How does a binder grip a surface where oily side chains lie among polar groups? Covering hydrocarbon is generally favorable, but a polar group that loses its water needs a new hydrogen-bond partner. This site on a Trm112 family protein from Bacillaceae poses that problem to our nanobody.

The target is: MYSILENLRCPICRKAFKRQDQVVLDIINTVIHRECYETTDRPLLPIKDEGTLRKLVATYEFFWDD

The starting nanobody is: QVQLVESGGGLVQAGGSLRLSCAASGFISSIDAYNWFRRAPGKEREFVAAILTDDGSTFYTDSVQGRFTISRDHAKNTVSLQMNSLRPEDTAVYYCAAVQVRNGEYYWYWGQGTRVTVSA

Predicted structure:
Amino acid sequence: MYSILENLRCPICRKAFKRQDQVVLDIINTVIHRECYETTDRPLLPIKDEGTLRKLVATYEFFWDD
Amino acid sequence: QVQLVESGGGLVQAGGSLRLSCAASGFISSIDAYNWFRRAPGKEREFVAAILTDDGSTFYTDSVQGRFTISRDHAKNTVSLQMNSLRPEDTAVYYCAAVQVRNGEYYWYWGQGTRVTVSA
């Protein structure tokens, strides 16, 4: 169960994520579409991981339902 | 509602050191990271360093790794950047920044900046 994922939005484009989306994870654990991260003029933090949303969800416990 | 005030900038010769400070006030309990960014003449603002409020982890851009140290004094609500082995390329206006994430949005708070000039 990953109900929190339905509420996640990219802070750049404001759209929801799909499991196959290419994303980055920044150092404060914000999920961002990879393309949005690469093209935005907004301030950015360094990333600590990247891949599909499915990969990140499997890797990091803070996505998991309690 | 978050105010950041930098200090400590100035003129220094190459190889020298400076320590920047940033005093944070206002509603700071939900800040996720404190940061330093810099803007060199004719360039865009770039990330320099960050310190996370949850566990104190630090992150640096490659060009300053090993020379700069970000630290935080939680009791005084200050963030510092110790800059050693300064080079002319470090010349910039340095900005303290705070970021919080609320409802999936970044909220950025910025100081006014402090100028650092490194002479050859």

Numbering runs sequentially along each chain, without an antibody scheme. At the outset, binder L52 and F59 cover target I27, while binder D32, V99 and V101 gather around target I28. Binder Y106 lies against target P11, I28, T30 and I32, and binder F47, W108 and W110 meet the target loop bearing P43, L45 and P46. All structures and binding effects here are computed, and none has been tested experimentally.

Each step alters the incumbent, our best binder so far. Up, down or flat: how does F to L at position 59, in CDR2, affect binding?

Prediction: Down, sharply. F59 rests on target I27, whereas the leucine variant cannot be reliably placed on the target. Staying hydrophobic is apparently not enough.

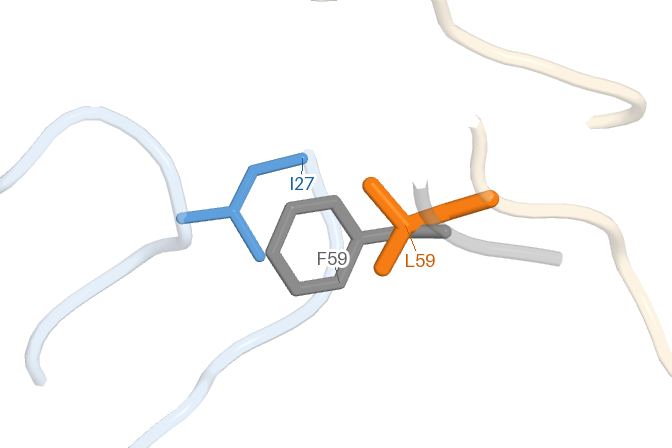
F to L at position 59 beside target I27, with the old side chain gray, the new one orange and target residues blue. Each close-up shows one of several predicted models, with close polar atoms joined by dashes; only those that persist from model to model count as bonds in the text.

Do F to V at position 59 and N to Q at position 103, in CDR3, leave binding intact?

Prediction: Yes, essentially untouched. Valine keeps target I27 and adds P46, while binder position 103 loses a faint contact with target R14. A ring at 59 seems dispensable in this pairing, but the incumbent stays.

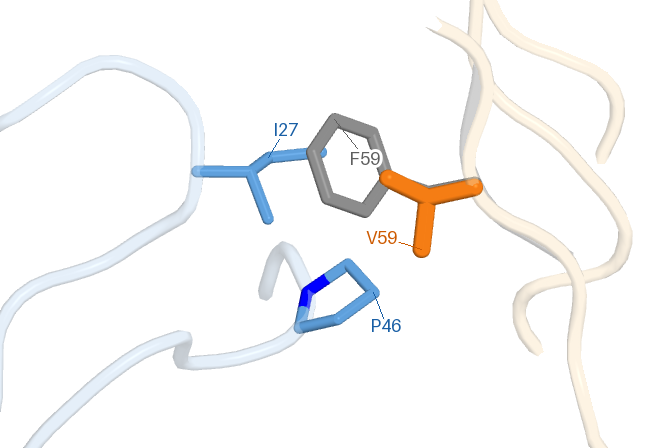
F to V at position 59, with target I27 and P46.

Were the binder to carry V to N at position 101, in CDR3, how would it fare?

Prediction: Likely better than the incumbent. Asparagine keeps valine's contact with target I28 and adds a hydrogen bond to target T30, while binder Y106 settles against target D26. An amide plausibly suits this border between oily and polar surface. We carry the change forward.

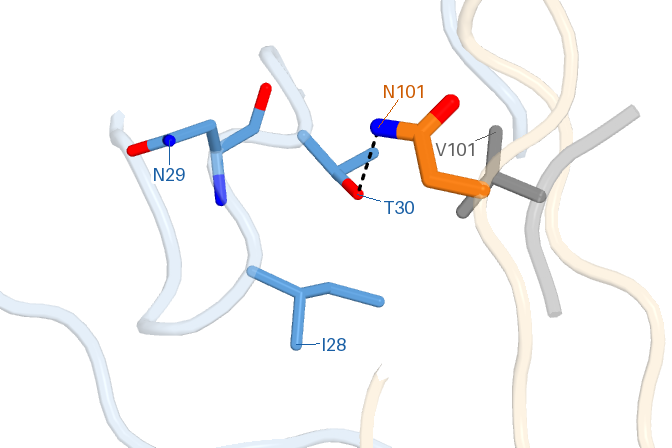
V to N at position 101, with target I28, N29 and T30.

With D to S at position 32, in CDR1, does the binder hold more tightly than the incumbent?

Prediction: No, less tightly. Serine still meets target I28, but binder Y106 loses its packing against target D26. Aspartate may help position the neighboring loop.

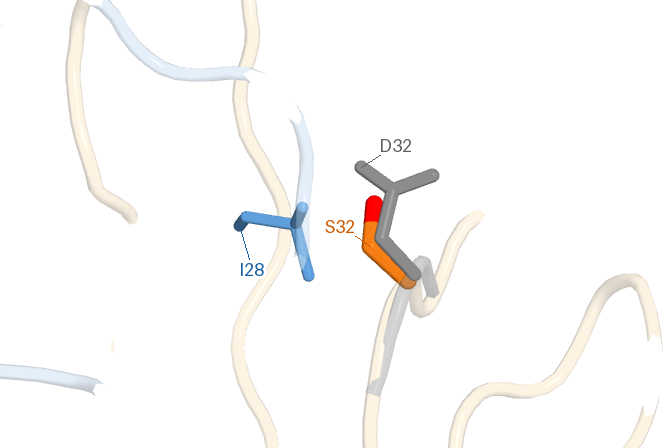
D to S at position 32, with target I28.

In which direction do F to L at position 59 and Y to W at position 106, in CDR3, push binding?

Prediction: Steeply downward. No dependable pose emerges. Y106 combines broad packing with a hydrogen bond to target D26, which bulkier tryptophan may not reproduce. Yet leucine at 59 is already damaging alone, so we cannot single out tryptophan.

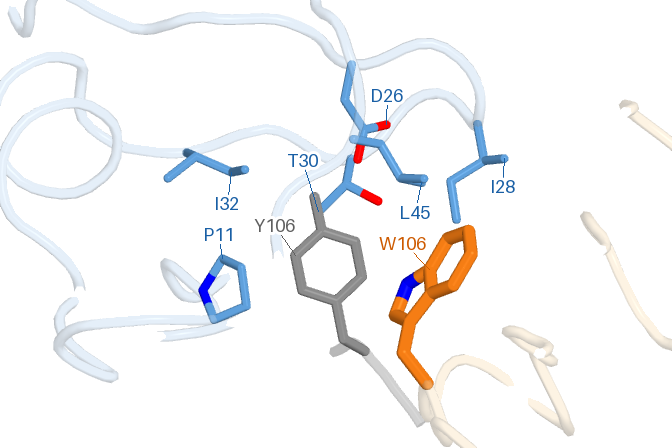
Y to W at position 106, laid onto the earlier design's pose, with target P11, D26, I28, T30, I32 and L45.

Up, down or flat: what follows from F to Y at position 59 with W to L at position 108, in CDR3?

Prediction: Far down. The original rings cover target I27, P43 and L45, and the variant has no trustworthy placement. Leucine offers less surface than tryptophan and tyrosine adds a hydroxyl, so either could be responsible.

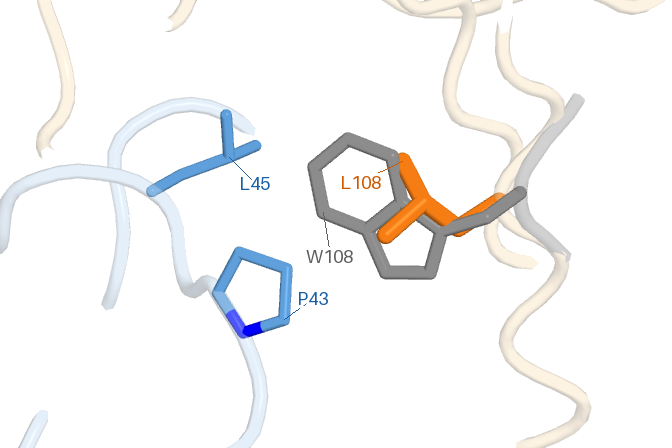
W to L at position 108, with target P43 and L45.

Does binding survive D to T at position 32 together with V to A at position 99, in CDR3?

Prediction: No, it is severely impaired. Both positions largely let go of target I28, and the binder shifts. Its A33, F37 and F47 find new contacts, but its L52 leaves target I27, and the hydrogen bonds to target T30 and D26 disappear. The new packing seems a poor substitute.

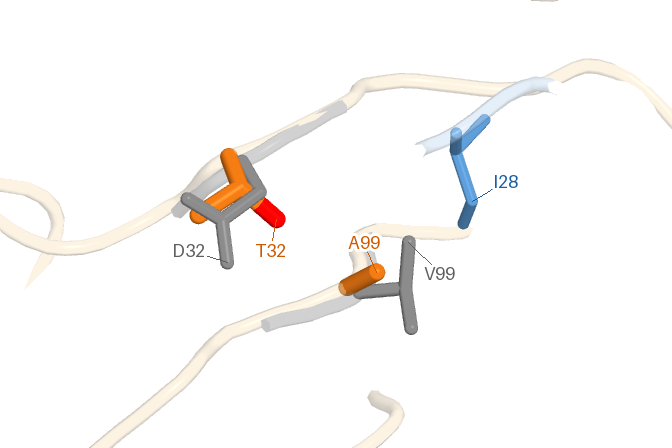
V to A at position 99 and D to T at position 32 near target I28, with the old binder laid onto the new pose.

How would a binder carrying Q to R at position 100, in CDR3, fare?

Prediction: Likely on par with the incumbent, which stays. Glutamine only grazes target I28 and arginine finds no lasting partner, so the charge probably has little to act on.

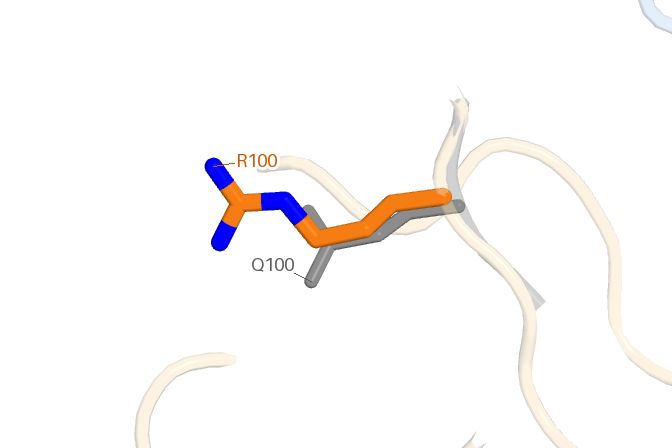
Q to R at position 100, with no target residue near enough to draw.

Do D to H at position 32 and G to I at position 104, in CDR3, tighten binding?

Prediction: No, they loosen it. Histidine retains target I28. Glycine skims target L8, R9, P11 and T30, while isoleucine merely brushes target N7 and R9. The added bulk finds no firm seat, though these contacts do not reveal which change costs more.

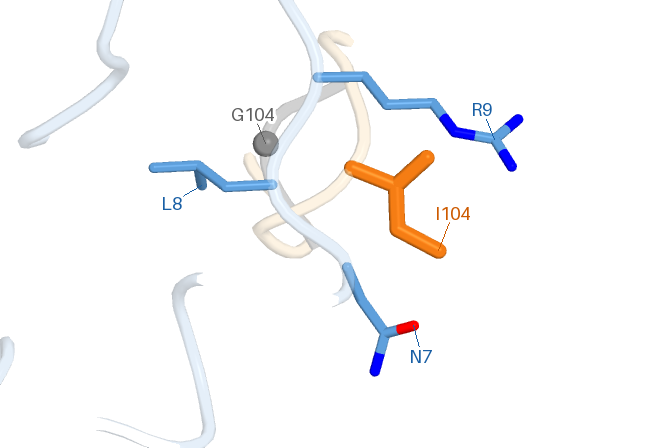
G to I at position 104, with target N7, L8 and R9.

Which way does F to L at position 59 push binding now that the binder carries N101?

Prediction: Downward again, and far. This time leucine is modeled against target I27, just as phenylalanine is, so the contacts leave the loss unexplained.

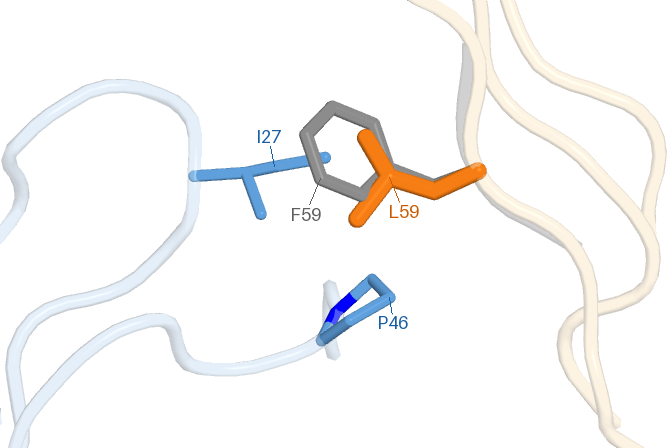
F to L at position 59, with target I27 and P46.

Up, down or flat: what does G to E at position 104 do?

Prediction: Flat. In place of glycine's glancing contacts, the glutamate backbone hydrogen-bonds to target R14. Meanwhile binder F37, V99 and Y106 lose packing against target P43, I28 and D26, respectively. Gain and loss may cancel, and we keep the incumbent.

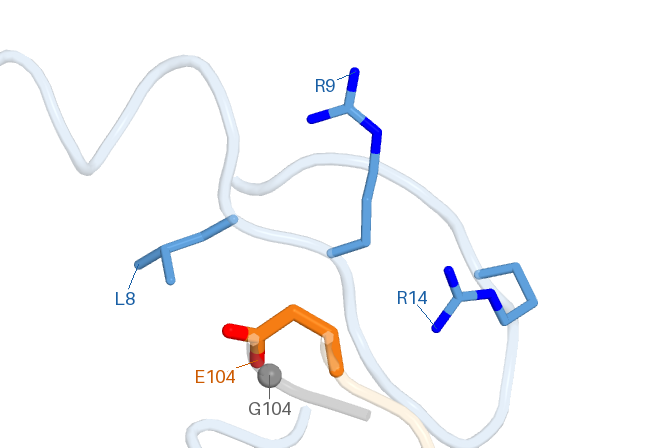
G to E at position 104, with target L8, R9 and R14.

Does Q to M at position 100 leave binding intact?

Prediction: Yes, about as it stands. Methionine, like glutamine, hardly reaches target I28, so its greasier side chain presumably buries little. Glutamine stays.

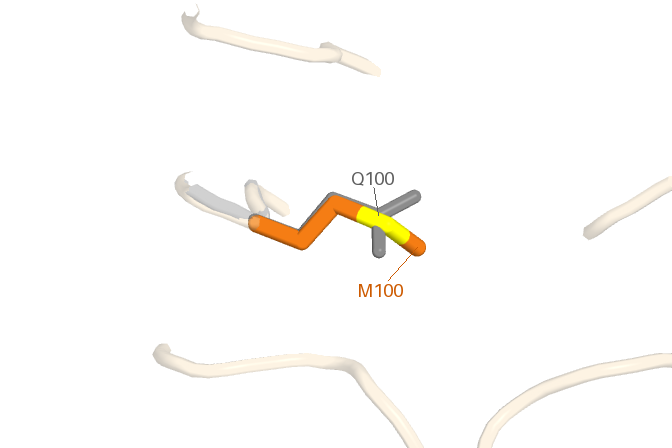
Q to M at position 100, with no target residue close enough to show.

Were the binder to carry G to N at position 104 and E to L at position 105, how would it compare?

Prediction: Likely better than the incumbent. Light contacts in CDR3 become substantial: N104 nestles against target L8 and V31 and hydrogen-bonds to the target backbone at R9 and V31, while L105 covers target P11. Binder N101 also gains a bond to the backbone of target I28. An amide suits exposed backbone and leucine suits a proline ring, so both may contribute. The pair goes forward.

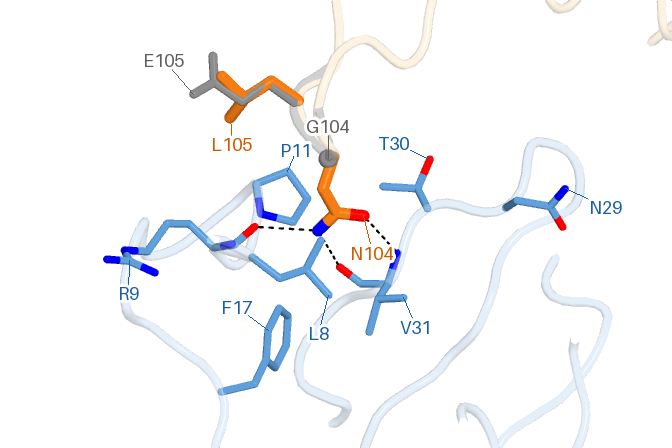
G to N at position 104 and E to L at position 105, with target residues including L8, R9, P11 and V31.

Does a variant with F to N at position 59 and W to P at position 108 bind more tightly?

Prediction: No, far less tightly. N59 still touches target I27, but proline abandons target P43 and L45. Binder Y106 loses target T30, I32 and its bond to D26. Although binder F37 picks up target L44 and L45, binder E44 approaches the like-charged target D41. Proline may distort CDR3, but its effect is not isolated.

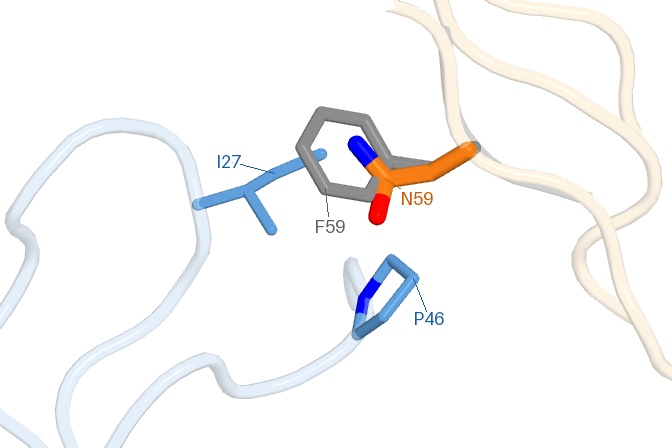
F to N at position 59, with target I27 and P46.

In which direction does S to G at position 30, in CDR1, push binding?

Prediction: Nowhere; it stays put. Neither residue engages the target consistently, and a new contact between binder L105 and target R14 brings no evident benefit. We keep serine.

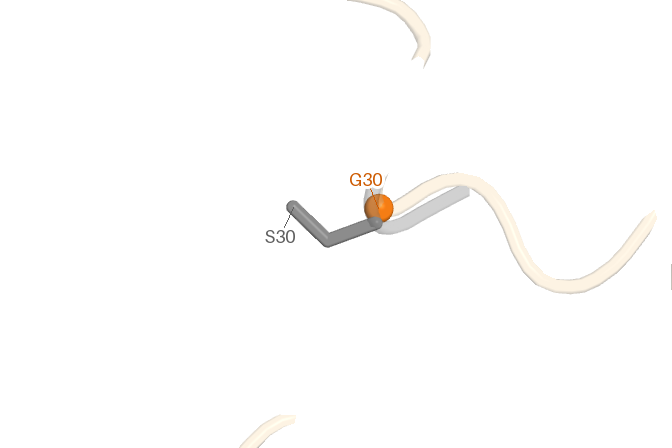
S to G at position 30, with no target residue within drawing range.

Up, down or flat: how do Y to R at position 106 and W to Y at position 108 affect binding?

Prediction: Down, by a wide margin. The variant finds no convincing pose. Arginine might seem a partner for target D26, but Y106 also covers oily surface, and a smaller ring at 108 may cover target P43 and L45 less well. We cannot separate these effects.

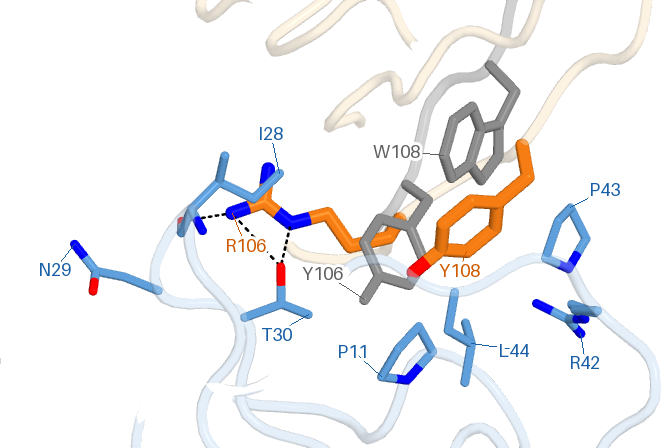
Y to R at position 106 and W to Y at position 108, with target residues including P11, I28, T30 and P43.

Do D to S at position 54, in CDR2, and Q to R at position 100 leave binding intact?

Prediction: Yes, essentially unchanged. Position 54 has no stable target partner either way, and position 100 still only skirts target I28. Both seem peripheral, and neither change is kept.

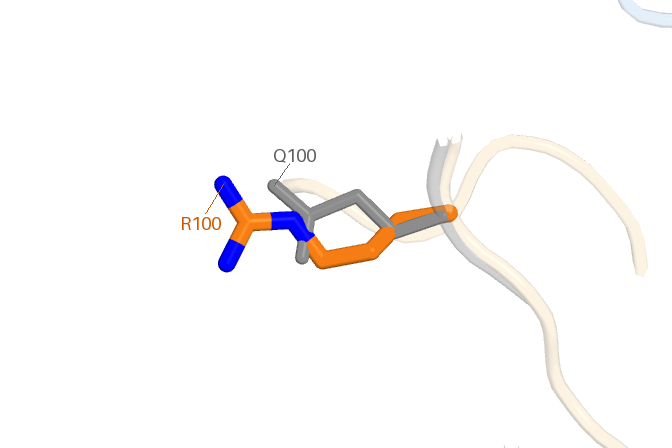
Q to R at position 100, with no target residue near enough to appear.

The best design carries V to N at position 101, G to N at position 104 and E to L at position 105. It has a confidently modeled interface and is predicted to bind far better than the start.

Its sequence is: QVQLVESGGGLVQAGGSLRLSCAASGFISSIDAYNWFRRAPGKEREFVAAILTDDGSTFYTDSVQGRFTISRDHAKNTVSLQMNSLRPEDTAVYYCAAVQNRNNLYYWYWGQGTRVTVSA

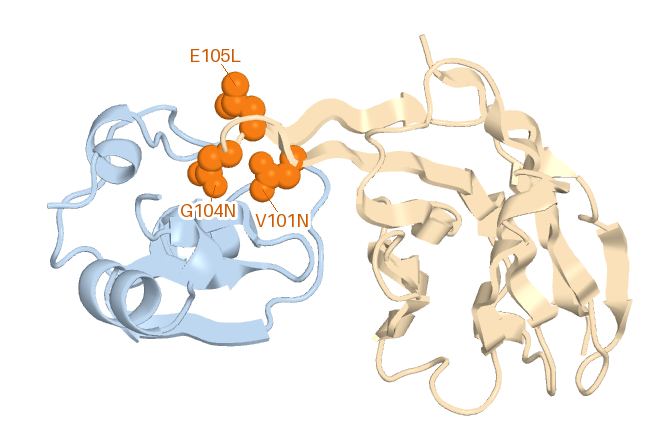
The final complex, with the target pale blue, the binder pale orange and side chains that differ from the start as orange spheres.

What, then, does this target want? The predictions favor hydrophobic cover edged with neutral hydrogen-bonding groups. Binder L52 and F59 cover target I27, binder D32 and V99 flank target I28, and binder F37, F47, W108 and W110 lay aromatic rings along target P43, L45 and P46. Binder Y106 supplies both a packing ring and a bond to target D26. Asparagines at binder positions 101 and 104 pair with target T30 and nearby backbone, while leucine at 105 covers target P11.

On the binder, the predictions argue against leucine at 59, although valine is tolerated in one pairing, and against serine at 32. Every variant replacing V99, Y106 or W108 also fares much worse, though always alongside another change. The substitutions tried at peripheral positions 30, 54 and 100 offer no expected gain.